# Side-chain changes in a minibinder against V-type ATP synthase subunit E

The target is subunit E of a V-type ATP synthase from Bacillota. The site lies across several helices and combines aliphatic and aromatic side chains with polar and charged neighbours.

Target sequence: MVELQNKIVLFRNMIWSEEKRRSEQMLYDSTKQNTKLIEDRKARLKHEADTYVKQHTDRAERAAHERVVVHKQENQRIFLETQRKCLDALNASIRQKFTDFVQTDDYKEWMKKHLLRALKELDVAQVHVLARDMDLAHSICGDDMPIESMPDTEIGGFVLVDRQHAKRTRHTFQYLIQANEYEIGRGLNEWLMNGVVQEAAAADQSSVAKGGQHE

Starting sequence of the 68-residue minibinder: MSKKSFIGRVLNVVFRRFREDDETPSEFAERLRNMSPEELTKIFDAAFDGDFGDDFPELLDAFIEEAQ

This is the structural model for those sequences.
Amino acid sequence: MVELQNKIVLFRNMIWSEEKRRSEQMLYDSTKQNTKLIEDRKARLKHEADTYVKQHTDRAERAAHERVVVHKQENQRIFLETQRKCLDALNASIRQKFTDFVQTDDYKEWMKKHLLRALKELDVAQVHVLARDMDLAHSICGDDMPIESMPDTEIGGFVLVDRQHAKRTRHTFQYLIQANEYEIGRGLNEWLMNGVVQEAAAADQSSVAKGGQHE
Amino acid sequence: MSKKSFIGRVLNVVFRRFREDDETPSEFAERLRNMSPEELTKIFDAAFDGDFGDDFPELLDAFIEEAQ
């Protein structure tokens, strides 16, 4: 009777000890799984947040870059339009100034200077001038020089025909404008970009005896 | 533009005569953009007649040299 009761108590204690052990292991495993699920959820949410921020930042950066590109293109368009208008107006003024100049006594002195120089340097067979300059050309070249008229489309100056080379040497104002077209365009572009700054170097050289600046 | 450049001297006169004291080069370029071709030609003609009228033969010689 006592021995059987002791066996029943020991068996019951062994069963309860095993059930306690199993319950504690199940609780530990469940807590570990829940901790892992929470950590995995936090990592996913952090990754999603980081991805969202990166995507938003990348969109904003592209949008800002695109605005800069559009602004640069519009500024270039405005500059090119301004350059073209100013170039056309400058060329018109240059042509008008030459047209006015050929009516002056200074033009006659220019013609004498340059035509006499060319006659000394070249073996000239023939001279071409505007019809209004024929008497001036004869007075410079002598009556024995063949002199022909240029078209009325010319502004002024002269053309020489070289006997030895059968070549034409052009000293016409229309040709001088054409020959300088690149430098006129470049000079205007530099002026629009820099204003009078490019003249500061010229002023320094002009004032070698005394220091000075021009705008 | 060089110191003796005909075009550089004309453009410098235009810049000094027609740009306002507090105007940047960009603001002046925008103002020129809004001018008519006739207004721009008057500005350049005034520069030629004013500062370069008596010196034009010398400026023309520089222009010829630039064509070389």

One part of the site runs from target Thr82 to Phe101, with Trp110 and His114 nearby, and another runs from Phe173 to Gly195. The binder meets them with four helices. All structures and binding changes described here are computational predictions, not measurements. Each mutant is built on and compared with the parent sequence, the best design up to that point, and every change is in the binder.

## 1. V14L and R16K

With the parent sequence as the baseline, V14L with R16K lowers predicted affinity. In the parent, binder Val14 on helix 1 rests against target Trp191, while binder Arg16 makes no consistent contact. The mutant cannot be placed reliably on the target. The larger leucine may fit poorly beside the indole ring, but the changes are not separated, and neither is kept.

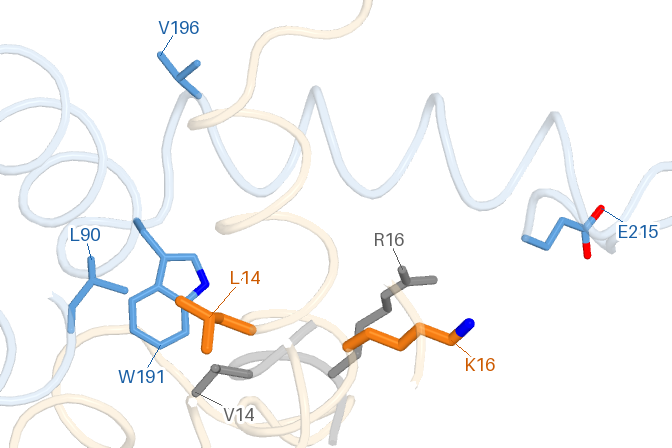
V14L and R16K with target Leu90, Trp191 and Val196, showing old side chains in gray, new ones in orange and target residues in blue. Dashes in these pictures mark polar contacts in a single prediction; some don't hold up in repeat predictions, and the text doesn't count them.

## 2. L40M and F56Y

The predicted effect of L40M with F56Y is a reduction in binding. Binder Leu40 on helix 3 originally lies against target Lys85 and Cys86, and binder Phe56 on helix 4 against target Lys97, Phe98 and Phe101. No dependable binding mode emerges for the mutant. Methionine's flexibility or the cost of burying a tyrosine hydroxyl could be responsible, and both changes are dropped.

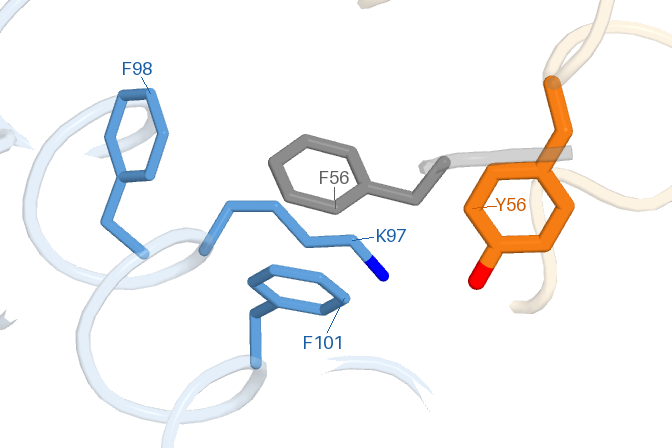
F56Y, overlaid on the parent's pose, with target Lys97, Phe98 and Phe101.

## 3. R33A and P57D

In the mutant carrying R33A and P57D, the binder's predicted hold on the target is weaker. Binder Arg33 on helix 2 contacts target Thr82 and has a backbone hydrogen bond with Lys85, while binder Pro57 meets target Phe101 and Asp106. Alanine loses the arginine's reach, and the new aspartate may repel Asp106, although the mutant's placement is too uncertain to confirm either idea. The parent sequence stays.

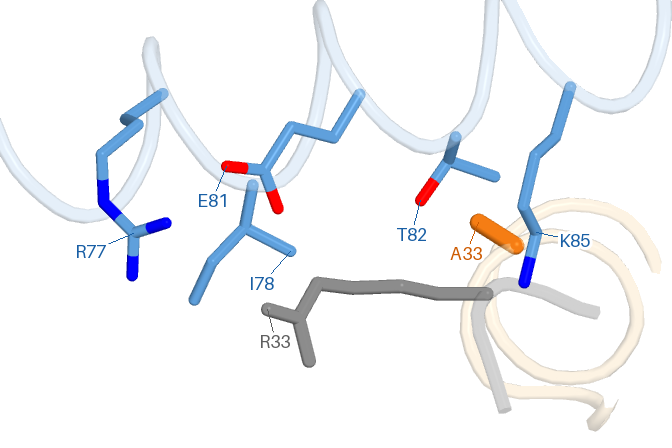
R33A, overlaid on the parent's pose, with target Glu81, Thr82 and Lys85.

## 4. A29V

Relative to the parent sequence, A29V raises predicted affinity. Binder Ala29 on helix 2 only grazes target Leu192, whereas valine sits firmly against it. The added methyl groups probably fill a small gap and bury more nonpolar surface. A29V becomes part of the parent sequence.

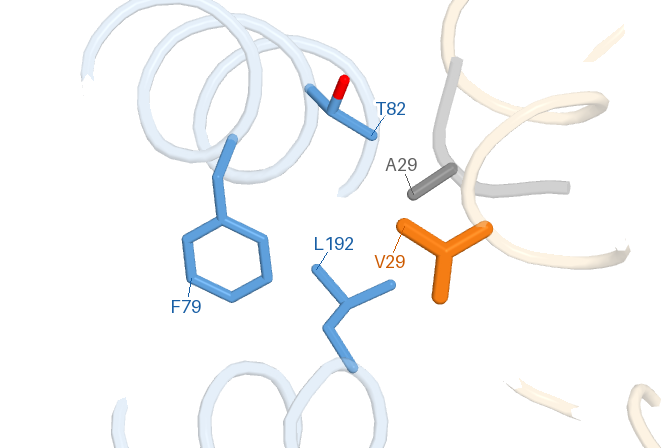
A29V with target Phe79, Thr82 and Leu192.

## 5. F44L and L60F

The computed effect of F44L with L60F is a large reduction in binding. Binder Phe44 on helix 3 covers target Cys86, Ala89 and Leu90, and binder Leu60 on helix 4 nestles among target Phe98, Phe101, Trp110 and Phe173. The mutant has no well-defined position and is discarded. Both residues remain hydrophobic, so shape is the likely issue: leucine may leave a gap at 44, or phenylalanine may crowd the aromatic cluster at 60.

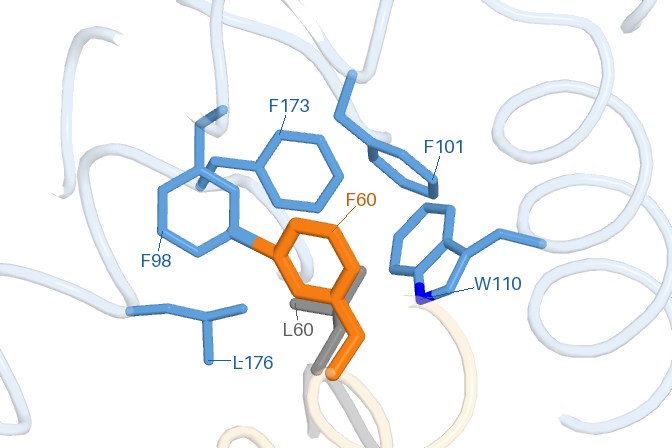
L60F with target Phe98, Phe101, Trp110 and Phe173.

## 6. L60F and E66P

With L60F and E66P, the binder's modelled hold is weaker. Binder Phe60 retains target Phe98 and Phe101 but loses Trp110 and Phe173. The binder shifts, and its Phe56 parts from target Phe101. Binder Pro66 also gives up the glutamate's marginal contact with target Asn180.

The lost contacts suggest that a rigid ring suits the cluster less well than leucine, although proline may also disturb the end of helix 4. Neither change is kept.

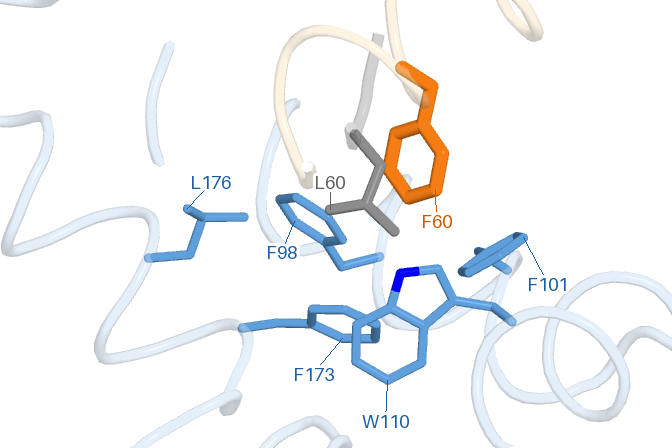
L60F with target Phe98, Phe101, Trp110, Phe173 and Leu176.

## 7. N12H

N12H keeps predicted affinity at about the parent's baseline. Binder Asn12 on helix 1 only brushes target Trp191, and histidine finds no lasting partner. Binder Asp45 gains a backbone hydrogen bond with target Ser93, without evident benefit. Position 12 appears to contribute little here, and the change is not adopted.

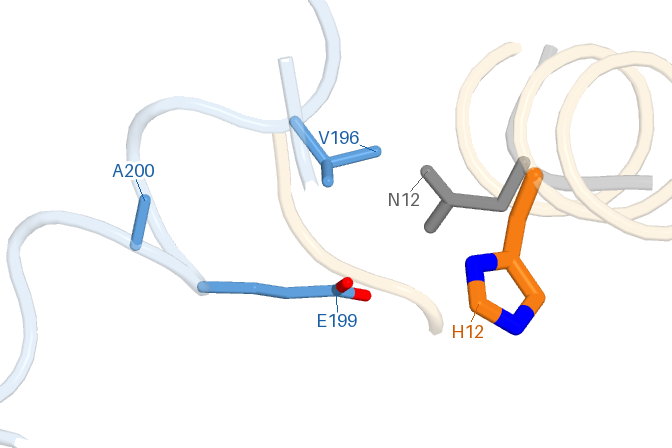
N12H with target Val196, Glu199 and Ala200.

## 8. K3D, V14L and D45E

Judged against the parent sequence, the predicted effect of K3D, V14L and D45E is reduced binding. Binder position 3, in the opening loop, has no stable contact before or after. Binder Leu14 loses the valine's contact with target Trp191, and binder Glu45 leans on target Ser93 without the hydrogen bond that aspartate makes.

A new hydrogen bond from binder Ser26 to target Glu199 and a contact between binder Leu40 and target Ala89 do not compensate. Extra length at 14 or 45 may spoil the local fit, and all three changes are dropped.

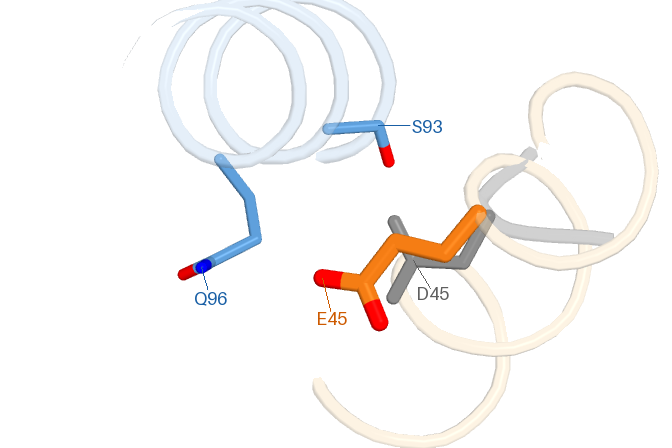
D45E with target Ser93 and Gln96.

## 9. N12A and L40N

In the mutant with N12A and L40N, the predicted hold is far weaker. In the parent, binder Asn12 is at the fringe of target Trp191, while binder Leu40 lies against target Lys85 and Cys86. The mutant yields no reliable complex and is rejected. Since position 12 tolerates histidine, the likelier cause is the polar amide replacing leucine's nonpolar surface.

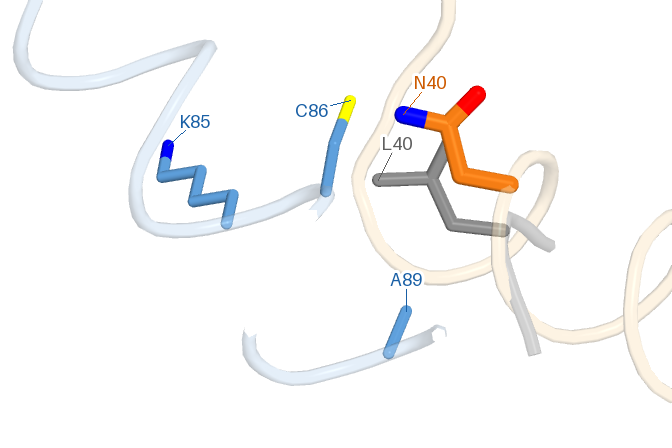
L40N with target Lys85, Cys86 and Ala89.

## 10. L11E

Against the parent baseline, L11E leaves predicted affinity about level. Binder Leu11 on helix 1 contacts target Leu188 and Trp191, with a backbone hydrogen bond to the latter. Glutamate loses Leu188 but still lies against Trp191 and hydrogen-bonds to it, while binder Ile7 moves from target Ile184 to Gly187. Glutamate's methylene groups and polar tip may together stand in for leucine. The parent retains Leu11.

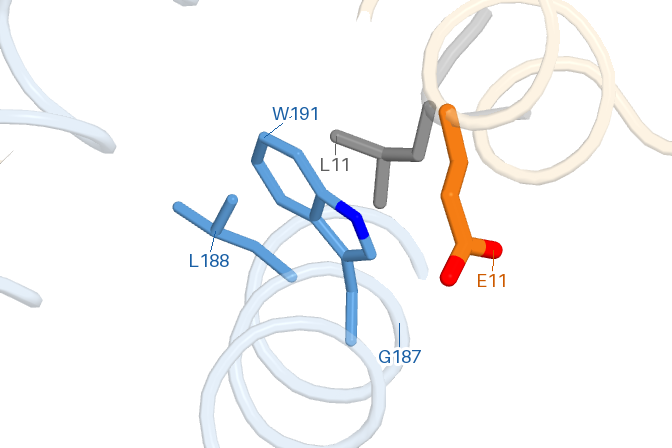
L11E with target Gly187, Leu188 and Trp191.

## 11. N12K and D45L

The modelled effect of N12K with D45L is a large loss of binding. Binder Asn12 has only a glancing contact with target Trp191, but binder Asp45 on helix 3 hydrogen-bonds to target Ser93, which a leucine side chain cannot do. This agrees with mutant 8, where that bond also disappears. However, the present mutant cannot be positioned with confidence, and the lysine may contribute. Neither change is kept.

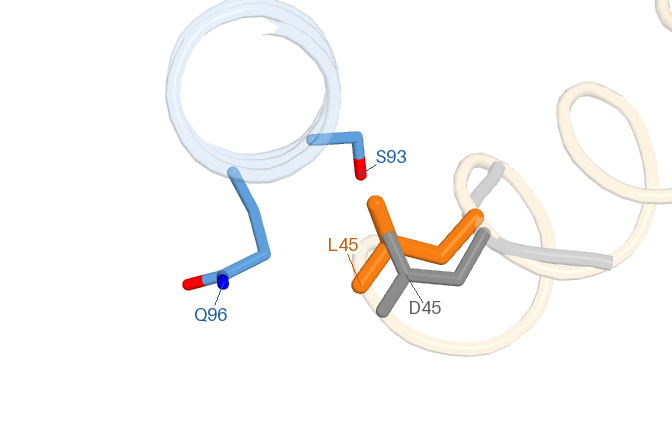
D45L, overlaid on the parent's pose, with target Ser93 and Gln96.

## 12. K42L, F48E and F63M

With K42L, F48E and F63M, the binder's predicted hold is stronger. Binder Met63 on helix 4 preserves the contacts with target Phe98, Leu176 and Asn180, including the backbone hydrogen bond to Asn180, and adds Ile177. On helix 3, binder Phe48 lies across target Ser93, Ile94 and Lys97, whereas glutamate only skims Ala92, Ser93 and Gln96. Binder position 42 has no regular partner in either form.

The binder also shifts. Its Phe6 gains target Glu183 and Ile184, and its Ile7 gains Gly187, while its Leu11, Val14 and Arg33 lose target Leu188, Trp191 and Thr82, respectively. Flexible methionine may permit a better seating, but no single change can be credited. All three are carried forward.

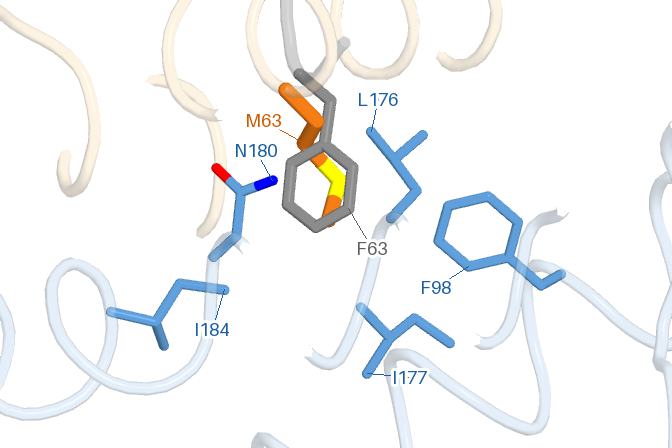
F63M with target Phe98, Leu176, Ile177 and Asn180.

## 13. T41Q

Compared with the new parent sequence, T41Q sharply lowers predicted affinity. Binder Thr41 on helix 3 makes only faint contact with target Thr82 and Lys85, and the mutant has no trustworthy placement. Such light contacts do not explain so large a loss, though the longer glutamine may lack room. Threonine stays.

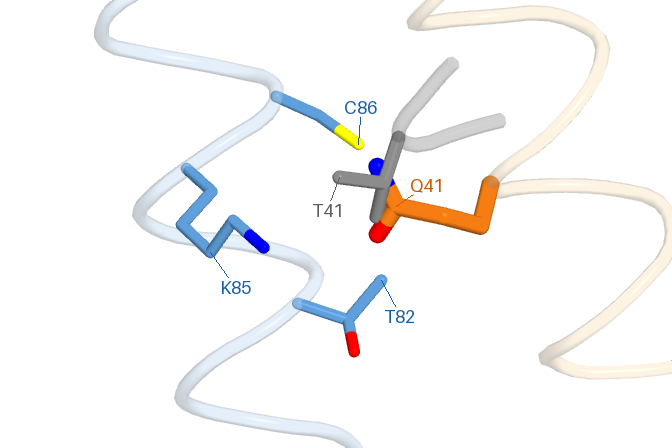
T41Q with target Thr82, Lys85 and Cys86.

## 14. L11G

The predicted effect of L11G is a large reduction in binding. Binder Leu11 now bridges target Leu90 and Trp191, and with glycine no clear binding mode remains. Glutamate is tolerated here in an earlier parent, so the position seems to need a side chain of some length more than strict hydrophobicity. Glycine offers none and may also loosen helix 1. The change is discarded.

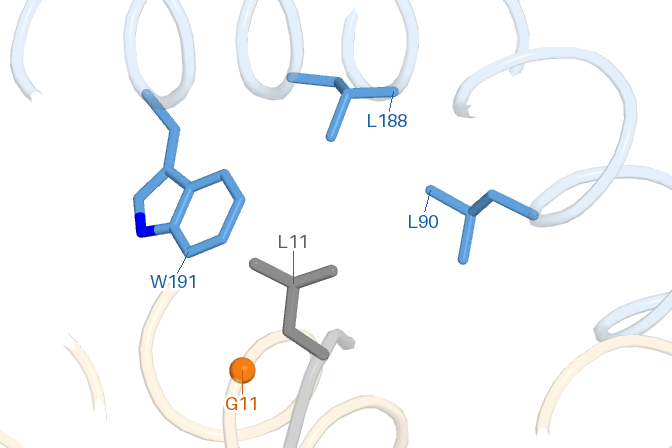
L11G, overlaid on the parent's pose, with target Leu90, Leu188 and Trp191.

## 15. P37D, L60H and E66D

In the mutant combining P37D, L60H and E66D, the computed hold is far weaker. In the parent, binder Pro37 touches target Thr82, binder Leu60 occupies the target's aromatic cluster, and binder Glu66 sits near the like charge of target Glu183. The mutant's orientation is unresolved. A polar histidine among the aromatic rings is a plausible cause, but the aspartates cannot be excluded. None of the changes is kept.

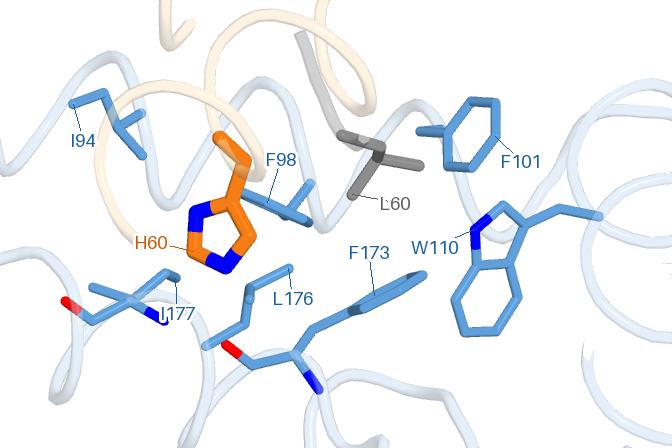
L60H, overlaid on the parent's pose, with target Phe98, Phe101, Trp110 and Phe173.

## 16. P57E and I64E

With the parent sequence as the baseline, P57E with I64E raises predicted affinity. Binder position 57 now has no persistent contact as either proline or glutamate, and binder Glu64 rests on target Leu176 as isoleucine does. The contacts therefore do not explain the gain. Glutamate may favor the structure of helix 4 or suit its partly exposed edge. Both changes join the parent sequence.

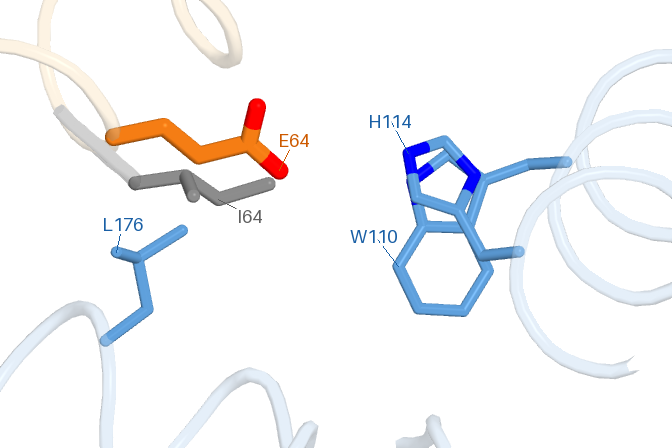
I64E with target Trp110, His114 and Leu176.

## 17. I7Q

The computed effect of I7Q is a steep reduction in binding. Binder Ile7 on helix 1 fits against target Gly187 and Leu188. Glutamine keeps Gly187 and hydrogen-bonds to the backbone of target Glu183, but loses Leu188. Elsewhere, binder Glu64 gains a hydrogen bond to target Trp110, and binder Leu40 loses target Trp191. The new polar bonds apparently cannot repay the lost nonpolar contact, and isoleucine is retained.

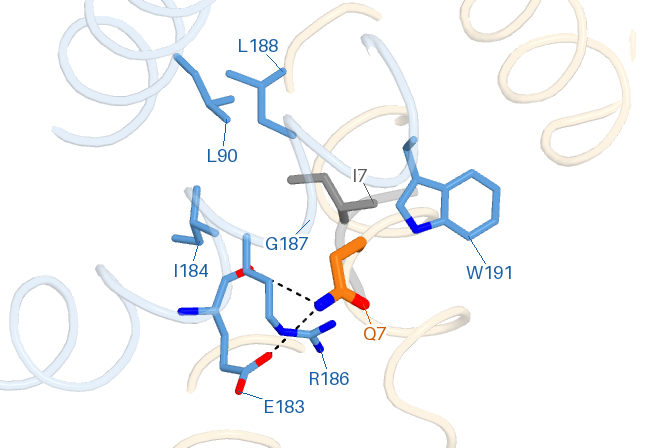
I7Q with target Glu183, Gly187, Leu188 and Trp191.

## The resulting design and what the target favors

The best design carries A29V, K42L, F48E, P57E, F63M and I64E. It is predicted to bind far better than the starting sequence, and its interface is modelled with confidence.

Final sequence: MSKKSFIGRVLNVVFRRFREDDETPSEFVERLRNMSPEELTLIFDAAEDGDFGDDFEELLDAMEEEAQ

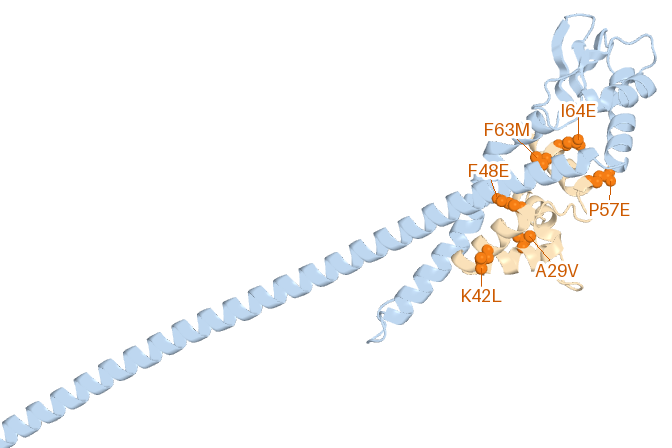
The whole final complex, with the target in pale blue, the binder in pale orange and side chains that differ from the start as orange spheres.

The predictions favor a binder that covers two hydrophobic areas. In the first, binder Leu11, Val29, Leu32, Arg33, Leu40 and Phe44 surround target Trp191, binder Val14 and Phe15 meet target Leu90, and binder Ile7 lies over target Gly187 and Leu188. Single changes support isoleucine over glutamine at 7, a substantial side chain at 11, valine over alanine at 29, and threonine over glutamine at nearby 41. Combined changes suggest keeping Leu40 and Phe44.

In the second area, binder Phe56, Leu60 and Met63 gather around target Phe98, with Met63 extending to target Leu176, Ile177 and Asn180. Here the predictions lean toward phenylalanine at 56, leucine at 60 and a flexible nonpolar chain at 63. They also accommodate glutamate at binder positions 48, 57 and 64 and lean toward aspartate at 45, although all of this evidence comes from combined changes.

The changes to avoid on these predictions are glycine at 11 and glutamine at 7 or 41 and, less certainly, a ring at 60, a polar residue at 40, and leucine at 14 or 45. Close nonpolar fit appears to count for more at this site than added hydrogen bonds.